# Mutating a minibinder against an Adineta ricciae DED domain-containing protein

The target was the DED domain-containing protein from Adineta ricciae, possibly a single domain of it.

Target sequence: MDPHDLRAAILKIQDHLSDNDRKRLHFFLGRDVPRRIRHDPTLVGTINLIESFLDQDKINEQDVSLLTNAFEKVQCIDAMRILREHMKQVQKNGHT

Starting binder sequence: SLSRRERRRAIKREIKSRLFVPLDDLFDRRDRAAAEGDDELEDAVDAEIEAFRPVFAAVDRAYQ

The two are predicted to dock like this:
């Protein structure tokens, strides 16, 4: 599974997040993340938060449930659908 | 007709939507305090934000 494909899906999701969505997302995901990152609701701040989770292997191409659960809590249904569709493509492409 | 499970999910969504109203206001107040360099106010508002975590957890328990 190619991690850069997941990053492309995460960038696509950015177009579906309002500033309030990002603040809420950071609230649910960022409990243990430094305050400066948690309180940065910009596109860069959201990417830095998600990259931290990738670096810690809390999310990866096989398991994005932490992120999809957070989108559900924030009620970002379109972002959740985009990520689910990406995961379907990953499974389909991994099948020989 | 809606199942009991579907009704409980709808209630949970509605409660969370209502909780987001004051929480979003706190986010705005925190961000304003940070932009003004008022660290004491920013910390106080952040503590109010953190108090919402057990409230969301309680809603999840009550409606899961």
């Amino acid at each position: 599974m190619d991690p850069h494909d997941l990053r492309a899906a995460i960038l696509k999701i950015q177009d579906h997040l309002s500033d309030n969505d990002r603040k809420r997302l950071h609230f649910f995901l960022g409990r243990d993340v430094p305050r400066r990152i948690r309180h940065d609701p910009t596109l860069v701040g959201t990417i830095n938060l998600i990259e931290s989770f990738l670096d810690q292997d809390k999310i990866n191409e096989q398991d994005v449930s932490l992120l999809t659960n957070a989108f559900e809590k924030v009620q970002c249904i379109d972002a959740m659908r985009i990520l689910r569709e990406h995961m379907k493509q990953v499974q389909k492409n991994g099948h020989t | 007709s809606l199942s009991r499970r579907e009704r409980r999910r709808a209630i949970k969504r509605e409660i969370k939507s209502r909780l987001f109203v004051p929480l979003d206001d706190l986010f705005d107040r925190r961000d304003r305090a940070a932009a003004e360099g008022d660290d004491e106010l920013e910390d106080a508002v952040d503590a109010e934000i953190e108090a919402f975590r057990p409230v969301f957890a309680a809603v999840d328990r009550a409606y899961q």

All structures and binding effects described here were predicted by computation, not measured.

## 1. Arg13→Phe

Arg13→Phe, in the binder's first helix, was predicted to be tolerated, and the starting design remained the current lead. The arginine had only grazed target Gln75, whereas the phenylalanine lay against it and formed a backbone hydrogen bond. Binder Phe20 also reached Gln75, while binder Asp46 stopped packing against target His39. The added contacts brought no clear net benefit.

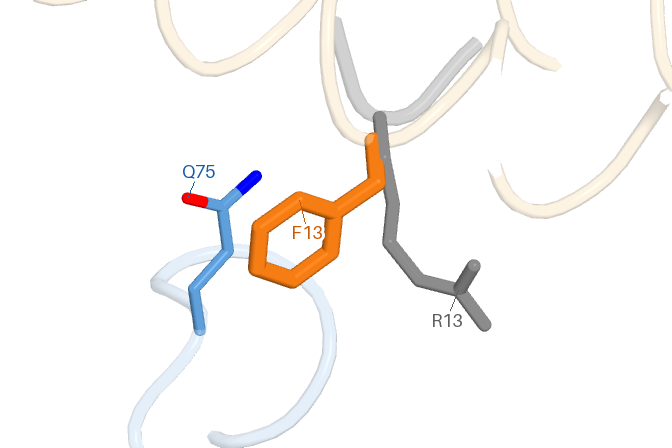
Arg13→Phe beside target Gln75, with the old side chain in gray, the new one in orange and the target in blue. These views use one predicted model apiece and draw its polar contacts as dashes; only those that persist from model to model count as bonds in the text.

## 2. Glu50→Arg

Predicted affinity decreased with Glu50→Arg in the second helix, and the mutation was dropped. The glutamate had been just within reach of target Arg38, and its replacement found no lasting partner. Binder Arg30 gained a hydrogen bond to target His39, but placing a positive charge near a target arginine probably cost more than this returned.

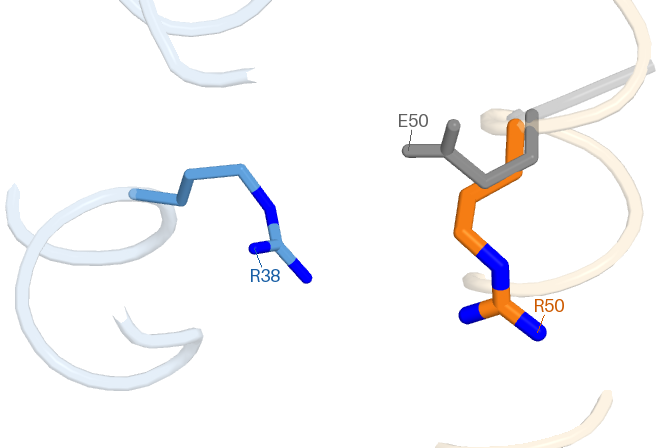
Binder mutation Glu50→Arg, shown with target Arg38.

## 3. Phe20→Trp/Phe27→Ala/Asp43→Tyr

Phe20→Trp/Phe27→Ala/Asp43→Tyr was predicted to be severely damaging and was discarded. In the current lead, binder Phe20 rested on target Arg24, Phe28 and Val74, binder Phe27 covered target Lys23, Arg24 and Phe27, and binder Asp43 formed a salt bridge with target Arg35. The mutant could not be placed reliably on the target. A bulkier ring, a deleted ring and a missing charge could each have contributed.

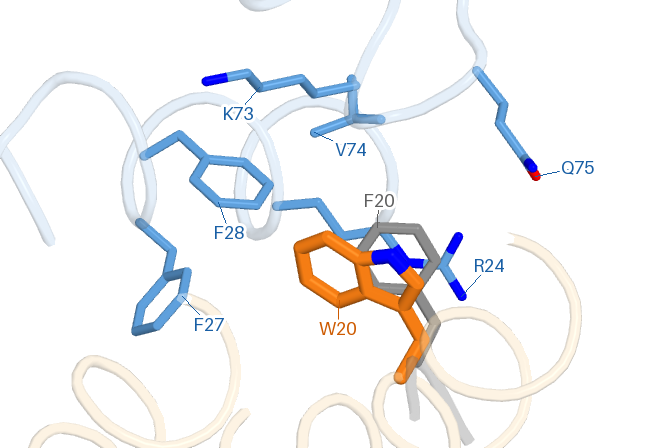
Binder mutation Phe20→Trp among target Arg24, Phe27, Phe28, Lys73, Val74 and Gln75.

## 4. Ile49→Arg

Ile49→Arg produced a large predicted loss and was not kept. This second-helix isoleucine had packed against target Phe27, and with arginine there the bound arrangement became uncertain. A long, charged side chain was probably a poor substitute for a compact hydrocarbon against an aromatic ring.

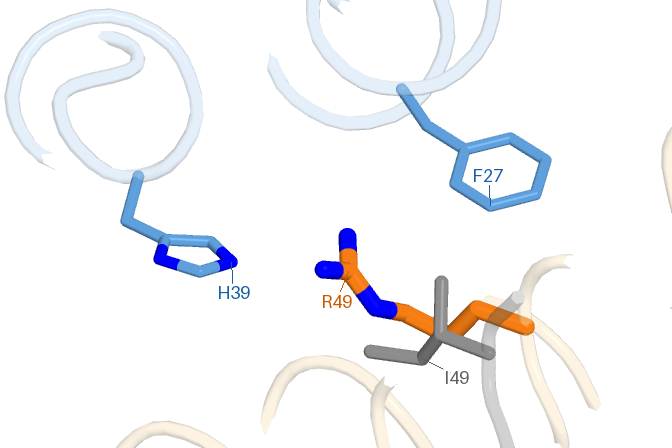
Binder mutation Ile49→Arg near target Phe27 and His39.

## 5. Asp24→Asn/Phe27→Leu/Asp39→Glu

Asp24→Asn/Phe27→Leu/Asp39→Glu was expected to reduce affinity, so the current lead stood. At binder position 24, a salt bridge with target Arg24 became a hydrogen bond. Binder Leu27 retained only target Lys23 of the ring's former partners, and position 39 stayed marginal to target Arg35. Binder Asp46 also lost its salt bridge with target Arg38. Weaker charge pairing was a plausible cause, although no mutation was isolated.

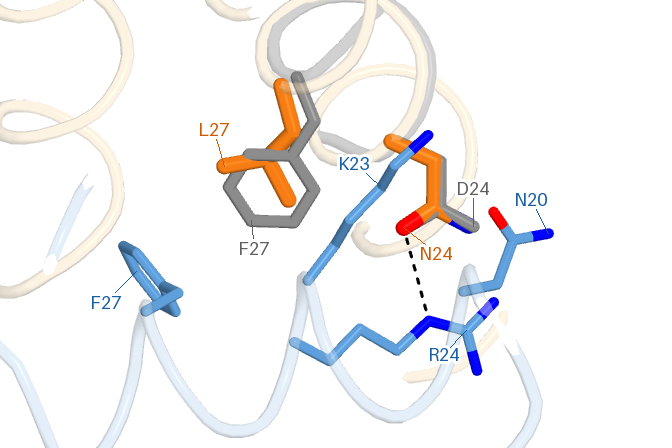
Binder mutations Phe27→Leu and Asp24→Asn with target Asn20, Lys23, Arg24 and Phe27.

## 6. Leu23→Ile/Asp46→Asn/Phe52→Asp

Predicted affinity fell steeply with Leu23→Ile/Asp46→Asn/Phe52→Asp, and the design was set aside. Binder Leu23 and Phe52 had met target Phe27 from separate helices, while binder Asp46 engaged target Arg38 and His39. No dependable complex emerged for the mutant. Putting a carboxylate into the hydrophobic cluster may have mattered, but so may reshaping position 23 or neutralizing position 46.

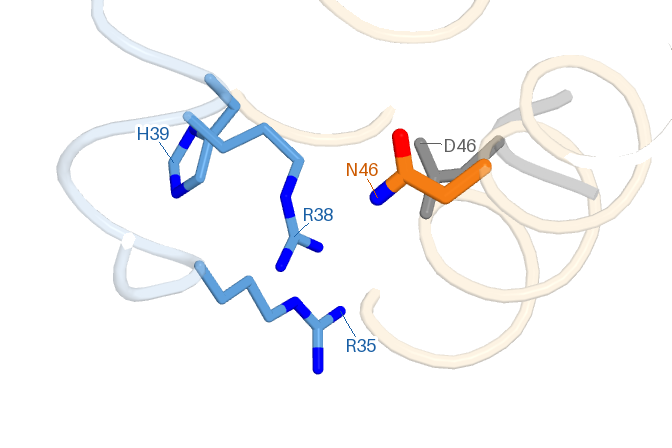
Binder mutation Asp46→Asn beside target Arg35, Arg38 and His39.

## 7. Phe20→Gln

On its own, Phe20→Gln was predicted to impair binding greatly, and it was rejected. The glutamine still lay against target Arg24 but no longer against target Phe28 or Val74. A new salt bridge between binder Glu50 and target Arg38 did not compensate. The flexible, polar side chain apparently left too much of this hydrophobic patch uncovered.

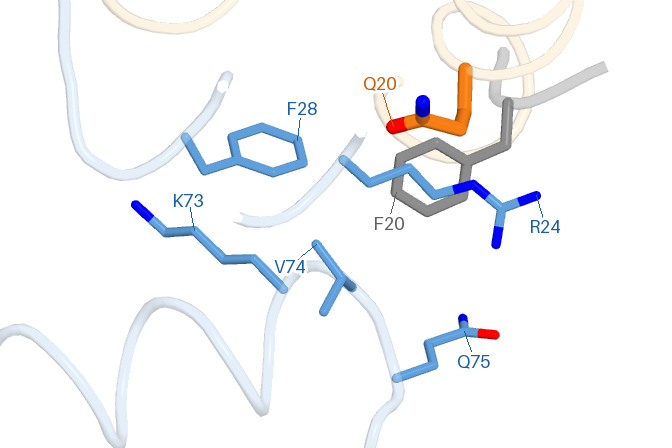
Binder mutation Phe20→Gln with target Arg24, Phe28, Lys73, Val74 and Gln75.

## 8. Glu42→Arg

Glu42→Arg left predicted affinity essentially unchanged and was not adopted. The second-helix glutamate had packed against target Arg35 and formed a salt bridge with it, while the arginine made no persistent contact. Binder Asp46 lost its bridge to target Arg38, and binder Arg30 gained a hydrogen bond to target His39. The ion pair at position 42 seemed dispensable, perhaps because binder Asp43 also paired with Arg35.

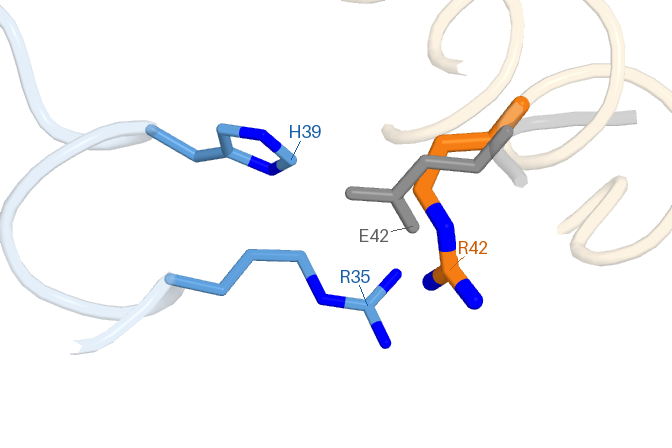
Binder mutation Glu42→Arg near target Arg35 and His39.

## 9. Arg13→His/Phe27→Tyr/Glu50→Asp

A large predicted loss followed Arg13→His/Phe27→Tyr/Glu50→Asp, and the current lead was retained. Binder Arg13 and Glu50 had only brushed target Gln75 and Arg38, respectively, whereas binder Phe27 sat against target Lys23, Arg24 and Phe27. An added hydroxyl might have fitted poorly there, but the modelled complex was too uncertain to show a cause.

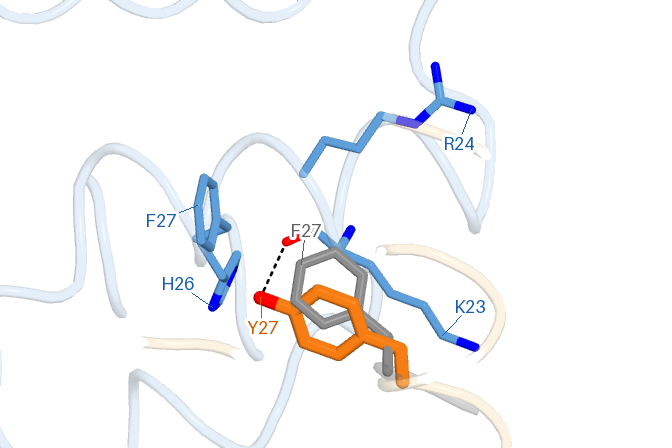
Binder mutation Phe27→Tyr among target Lys23, Arg24, His26 and Phe27.

## 10. Phe20→Val/Glu42→Lys/Arg53→Lys

Phe20→Val/Glu42→Lys/Arg53→Lys was expected to reduce affinity sharply and was dropped. Its binding geometry was unresolved. Binder Arg53 had packed against target Phe27 and Arg31 and hydrogen-bonded to the former's backbone, which lysine might not reproduce. Valine may also have been too small to replace binder Phe20. Charge reversal at position 42 was a weaker suspect, since arginine had been tolerated there.

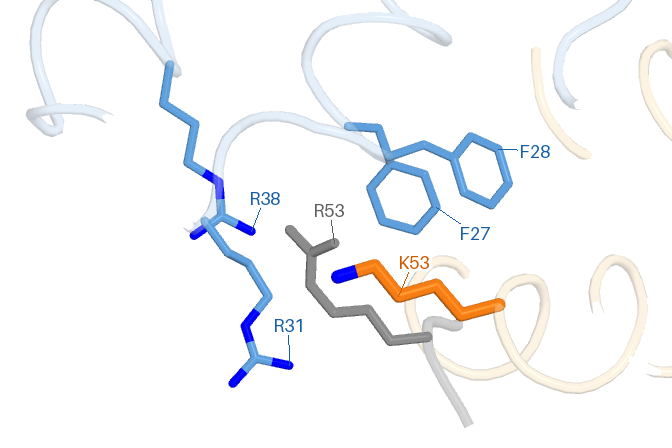
Binder mutation Arg53→Lys with target Phe27, Phe28, Arg31 and Arg38.

## 11. Lys16→Arg

Lys16→Arg was predicted to improve binding, and this design became the current lead. The first-helix lysine had scarcely reached target Lys73 and Gln75, but the arginine packed against Lys73. Binder Arg13 settled onto Gln75 and binder Asp60 formed a salt bridge with Lys73, although binder Asp46 lost its bridge to target Arg38. With charge unchanged, the benefit probably came from the broader guanidinium group fitting this edge of the site.

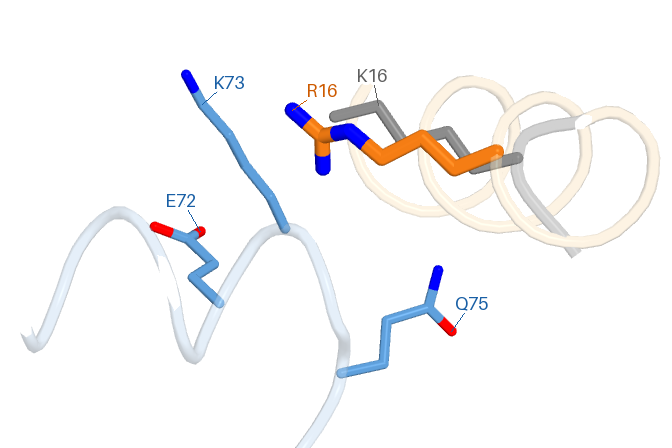
Binder mutation Lys16→Arg beside target Glu72, Lys73 and Gln75.

## 12. Ser17→Ala/Phe27→Tyr/Asp43→Glu

Ser17→Ala/Phe27→Tyr/Asp43→Glu was predicted to be damaging, leaving Lys16→Arg as the only mutation carried forward. Each binder position gave something up. Ala17 lacked the serine's hydrogen bond to target Gln75, Tyr27 kept target Lys23 and Phe27 but lost Arg24, and Glu43 failed to maintain the salt bridge with target Arg35 despite its unchanged charge. Any of these could have contributed.

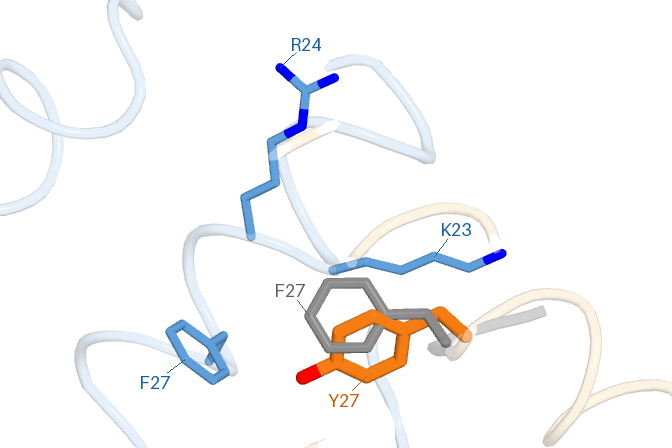
Binder mutation Phe27→Tyr with target Lys23, Arg24 and Phe27.

## 13. Arg13→Phe/Phe27→Leu/Arg53→His

Predicted affinity increased with Arg13→Phe/Phe27→Leu/Arg53→His, and all three joined Lys16→Arg in the current lead. Binder Phe13 lay against target Glu72 and Gln75, giving up the arginine's backbone hydrogen bond. Binder Leu27 kept target Lys23 and Arg24 but not Phe27. Binder His53 preserved packing with target Phe27 and Arg31, shedding both a backbone hydrogen bond and a positive charge near target Arg38.

Elsewhere, binder Glu50 formed a salt bridge with target Arg31, binder Glu42 hydrogen-bonded to target His39, and binder Asp31 met target Pro41. Reduced repulsion was a plausible explanation, but the predicted gain belonged to the combination.

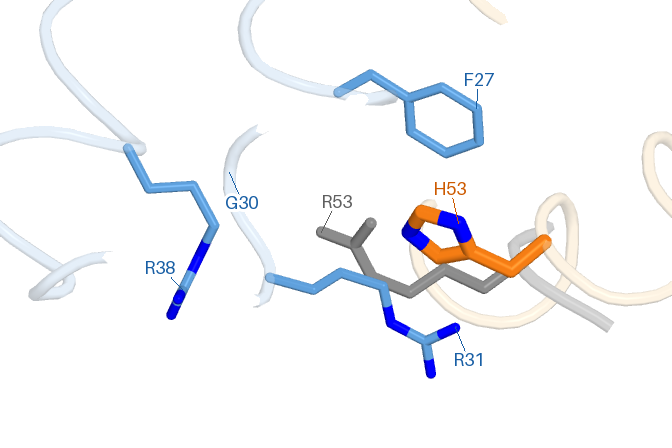
Binder mutation Arg53→His among target Phe27, Gly30, Arg31 and Arg38.

## 14. Phe20→Ile/Asp28→Ala/Asp60→Ser

Phe20→Ile/Asp28→Ala/Asp60→Ser was predicted to be tolerated but did not displace the current lead. Binder Ile20 lost target Phe28 yet held Arg24 and, unlike glutamine, Val74, which may explain the milder result. Binder Ala28 gave up the salt bridge to target Lys23, and binder Ser60 came to rest on target Lys73. Binder Phe13 and Arg16 lost packing, while binder Lys12 and Arg16 gained hydrogen bonds to target Gln75.

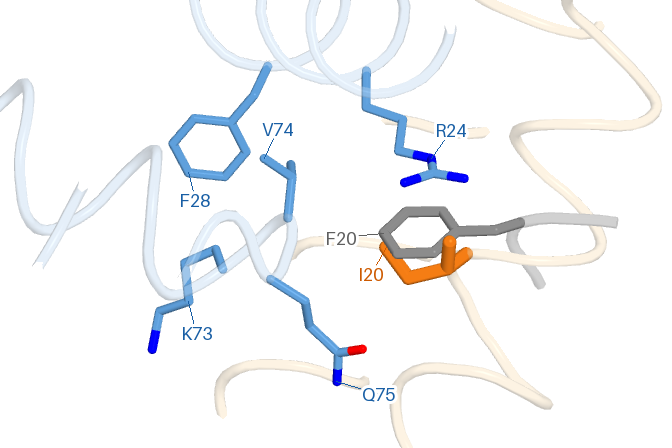
Binder mutation Phe20→Ile with target Arg24, Phe28, Lys73, Val74 and Gln75.

## 15. Arg4→Pro/Asp31→Glu/His53→Gly

Arg4→Pro/Asp31→Glu/His53→Gly made little difference to predicted binding and was not carried forward. Binder position 4 had no stable target contact in either form. Binder Glu31 preserved the salt bridge with target Lys23 but left Pro41, and binder Gly53 lost nearly all contact with target Phe27 and Arg31. The histidine's packing therefore appeared nonessential, at least in this combination.

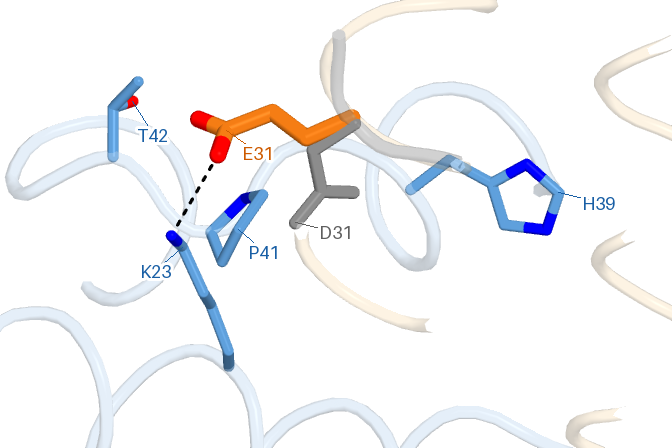
Binder mutation Asp31→Glu near target Lys23, His39, Pro41 and Thr42.

## 16. Phe13→Ile

Predicted affinity held steady with Phe13→Ile, and the current lead kept its phenylalanine. Isoleucine still packed against target Gln75, though no longer against Glu72. This suggested that neither an aromatic ring nor its Glu72 contact was required at this binder position.

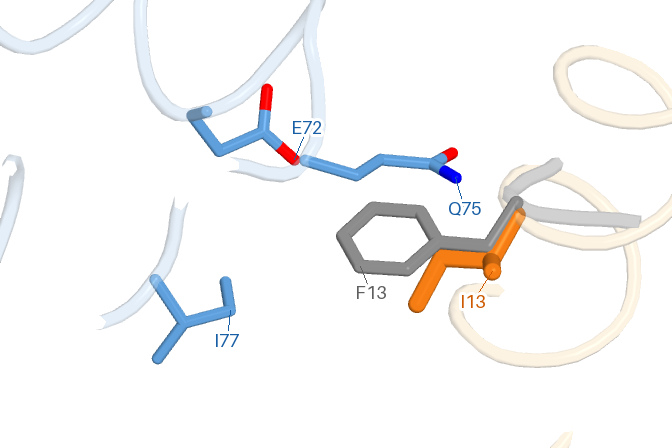
Binder mutation Phe13→Ile beside target Glu72, Gln75 and Ile77.

## 17. Phe20→His/Asp28→Thr/Phe52→Leu

Phe20→His/Asp28→Thr/Phe52→Leu was predicted to be roughly neutral and was not adopted. Binder His20 left target Phe28 but packed against Arg24, Val74 and Gln75, with hydrogen bonds to target Arg24 and the Lys73 backbone. A polar ring could apparently serve here while still covering Val74. Binder Thr28 lost the salt bridge to target Lys23, and binder Leu52 maintained hydrophobic contact with target Phe27.

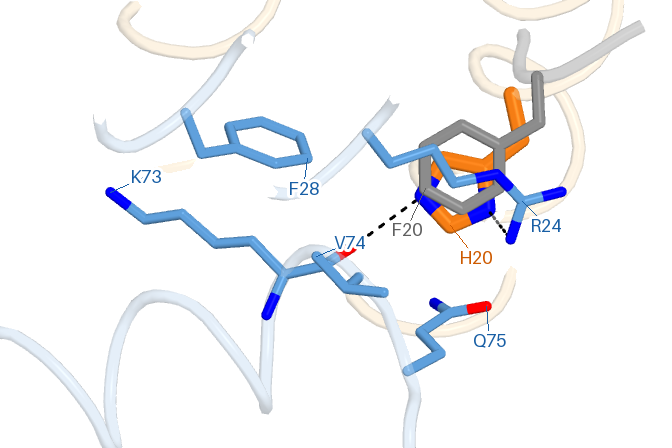
Binder mutation Phe20→His among target Arg24, Phe28, Lys73, Val74 and Gln75.

## 18. Lys12→Leu/Phe13→Met/His53→Asn

Lys12→Leu/Phe13→Met/His53→Asn was predicted to impair binding and was discarded. Binder position 12 lost a faint contact with target Glu72, and binder Met13 traded packing against target Glu72 and Gln75 for a backbone hydrogen bond to Gln75. Binder Asn53 kept the histidine's partners, and binder Arg9 gained a salt bridge with Glu72. These mixed changes did not clearly explain the result.

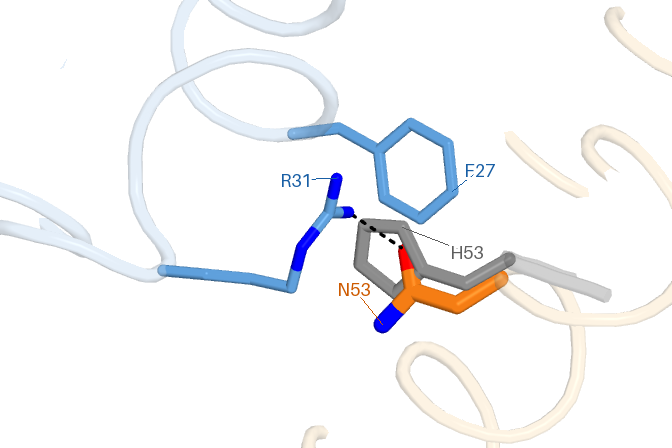
Binder mutation His53→Asn with target Phe27 and Arg31.

## 19. Phe56→Ala

Phe56→Ala brought a predicted loss and was not kept. The second-helix ring had rested on target Phe27 and Phe28, which alanine could hardly reach. Binder Phe13 gained a backbone hydrogen bond to target Gln75, but this apparently could not offset the missing hydrophobic packing.

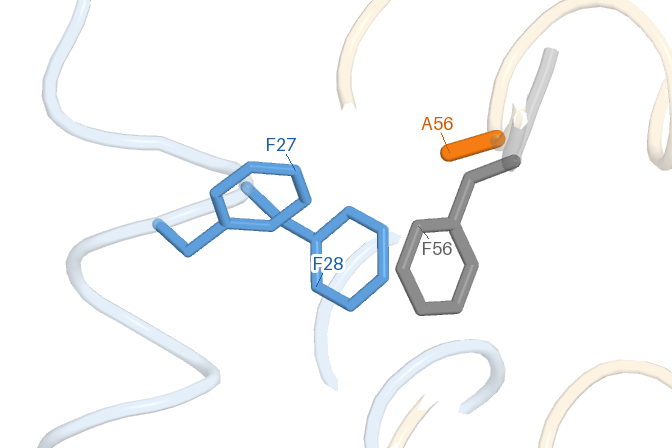
Binder mutation Phe56→Ala beside target Phe27 and Phe28.

## The final design and what the target favors

Design 13 was the best overall. It carried Arg13→Phe/Lys16→Arg/Phe27→Leu/Arg53→His and showed a large predicted gain over the start, with a confidently modelled interface.

Final binder sequence: SLSRRERRRAIKFEIRSRLFVPLDDLLDRRDRAAAEGDDELEDAVDAEIEAFHPVFAAVDRAYQ

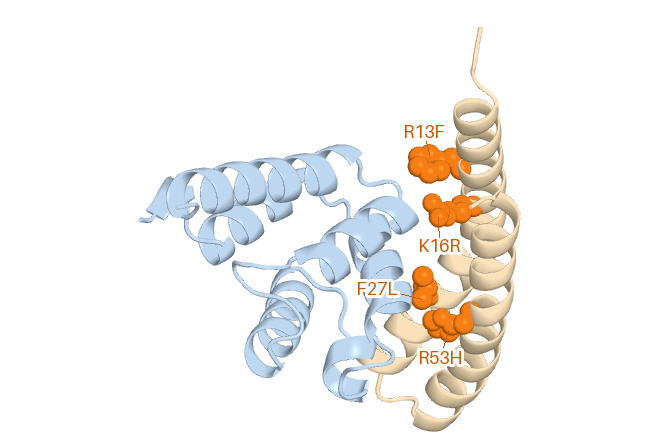
The final complex, with the target in pale blue, the binder in pale orange and side chains that differ from the start as orange spheres.

The predictions favor a hydrophobic center over target Phe27, Phe28 and Val74, supplied by binder Phe20, Leu23, Ile49, Phe52 and Phe56. Single mutations gave the clearest evidence: position 49 favors a nonpolar side chain, position 56 a large one, and position 20 one that seems to need to reach Val74. Isoleucine or histidine at 20 and leucine at 52 were tolerated in combinations. Binder position 27 accommodated phenylalanine or leucine against target Lys23 and Arg24, whereas both designs with tyrosine there had lower predicted affinity.

Around this center the target is largely basic, and the predictions favor acidic partners. In the final model, binder Asp24 paired with target Arg24, Asp28 and Asp31 with target Lys23, Glu42 and Asp43 with target Arg35, and Glu50 with target Arg31. Binder Asp28 and Glu42, each sharing its partner with another acid, appeared replaceable. Near target Glu72, Lys73 and Gln75, arginine is favored over lysine at binder position 16. Binder position 13 accepted phenylalanine or isoleucine, and position 53 did not need a positive charge.

The predictions argue against charged residues in the binder's hydrophobic center, glutamine at position 20, shrinking position 56, and a positive charge at position 50 near the target's arginines.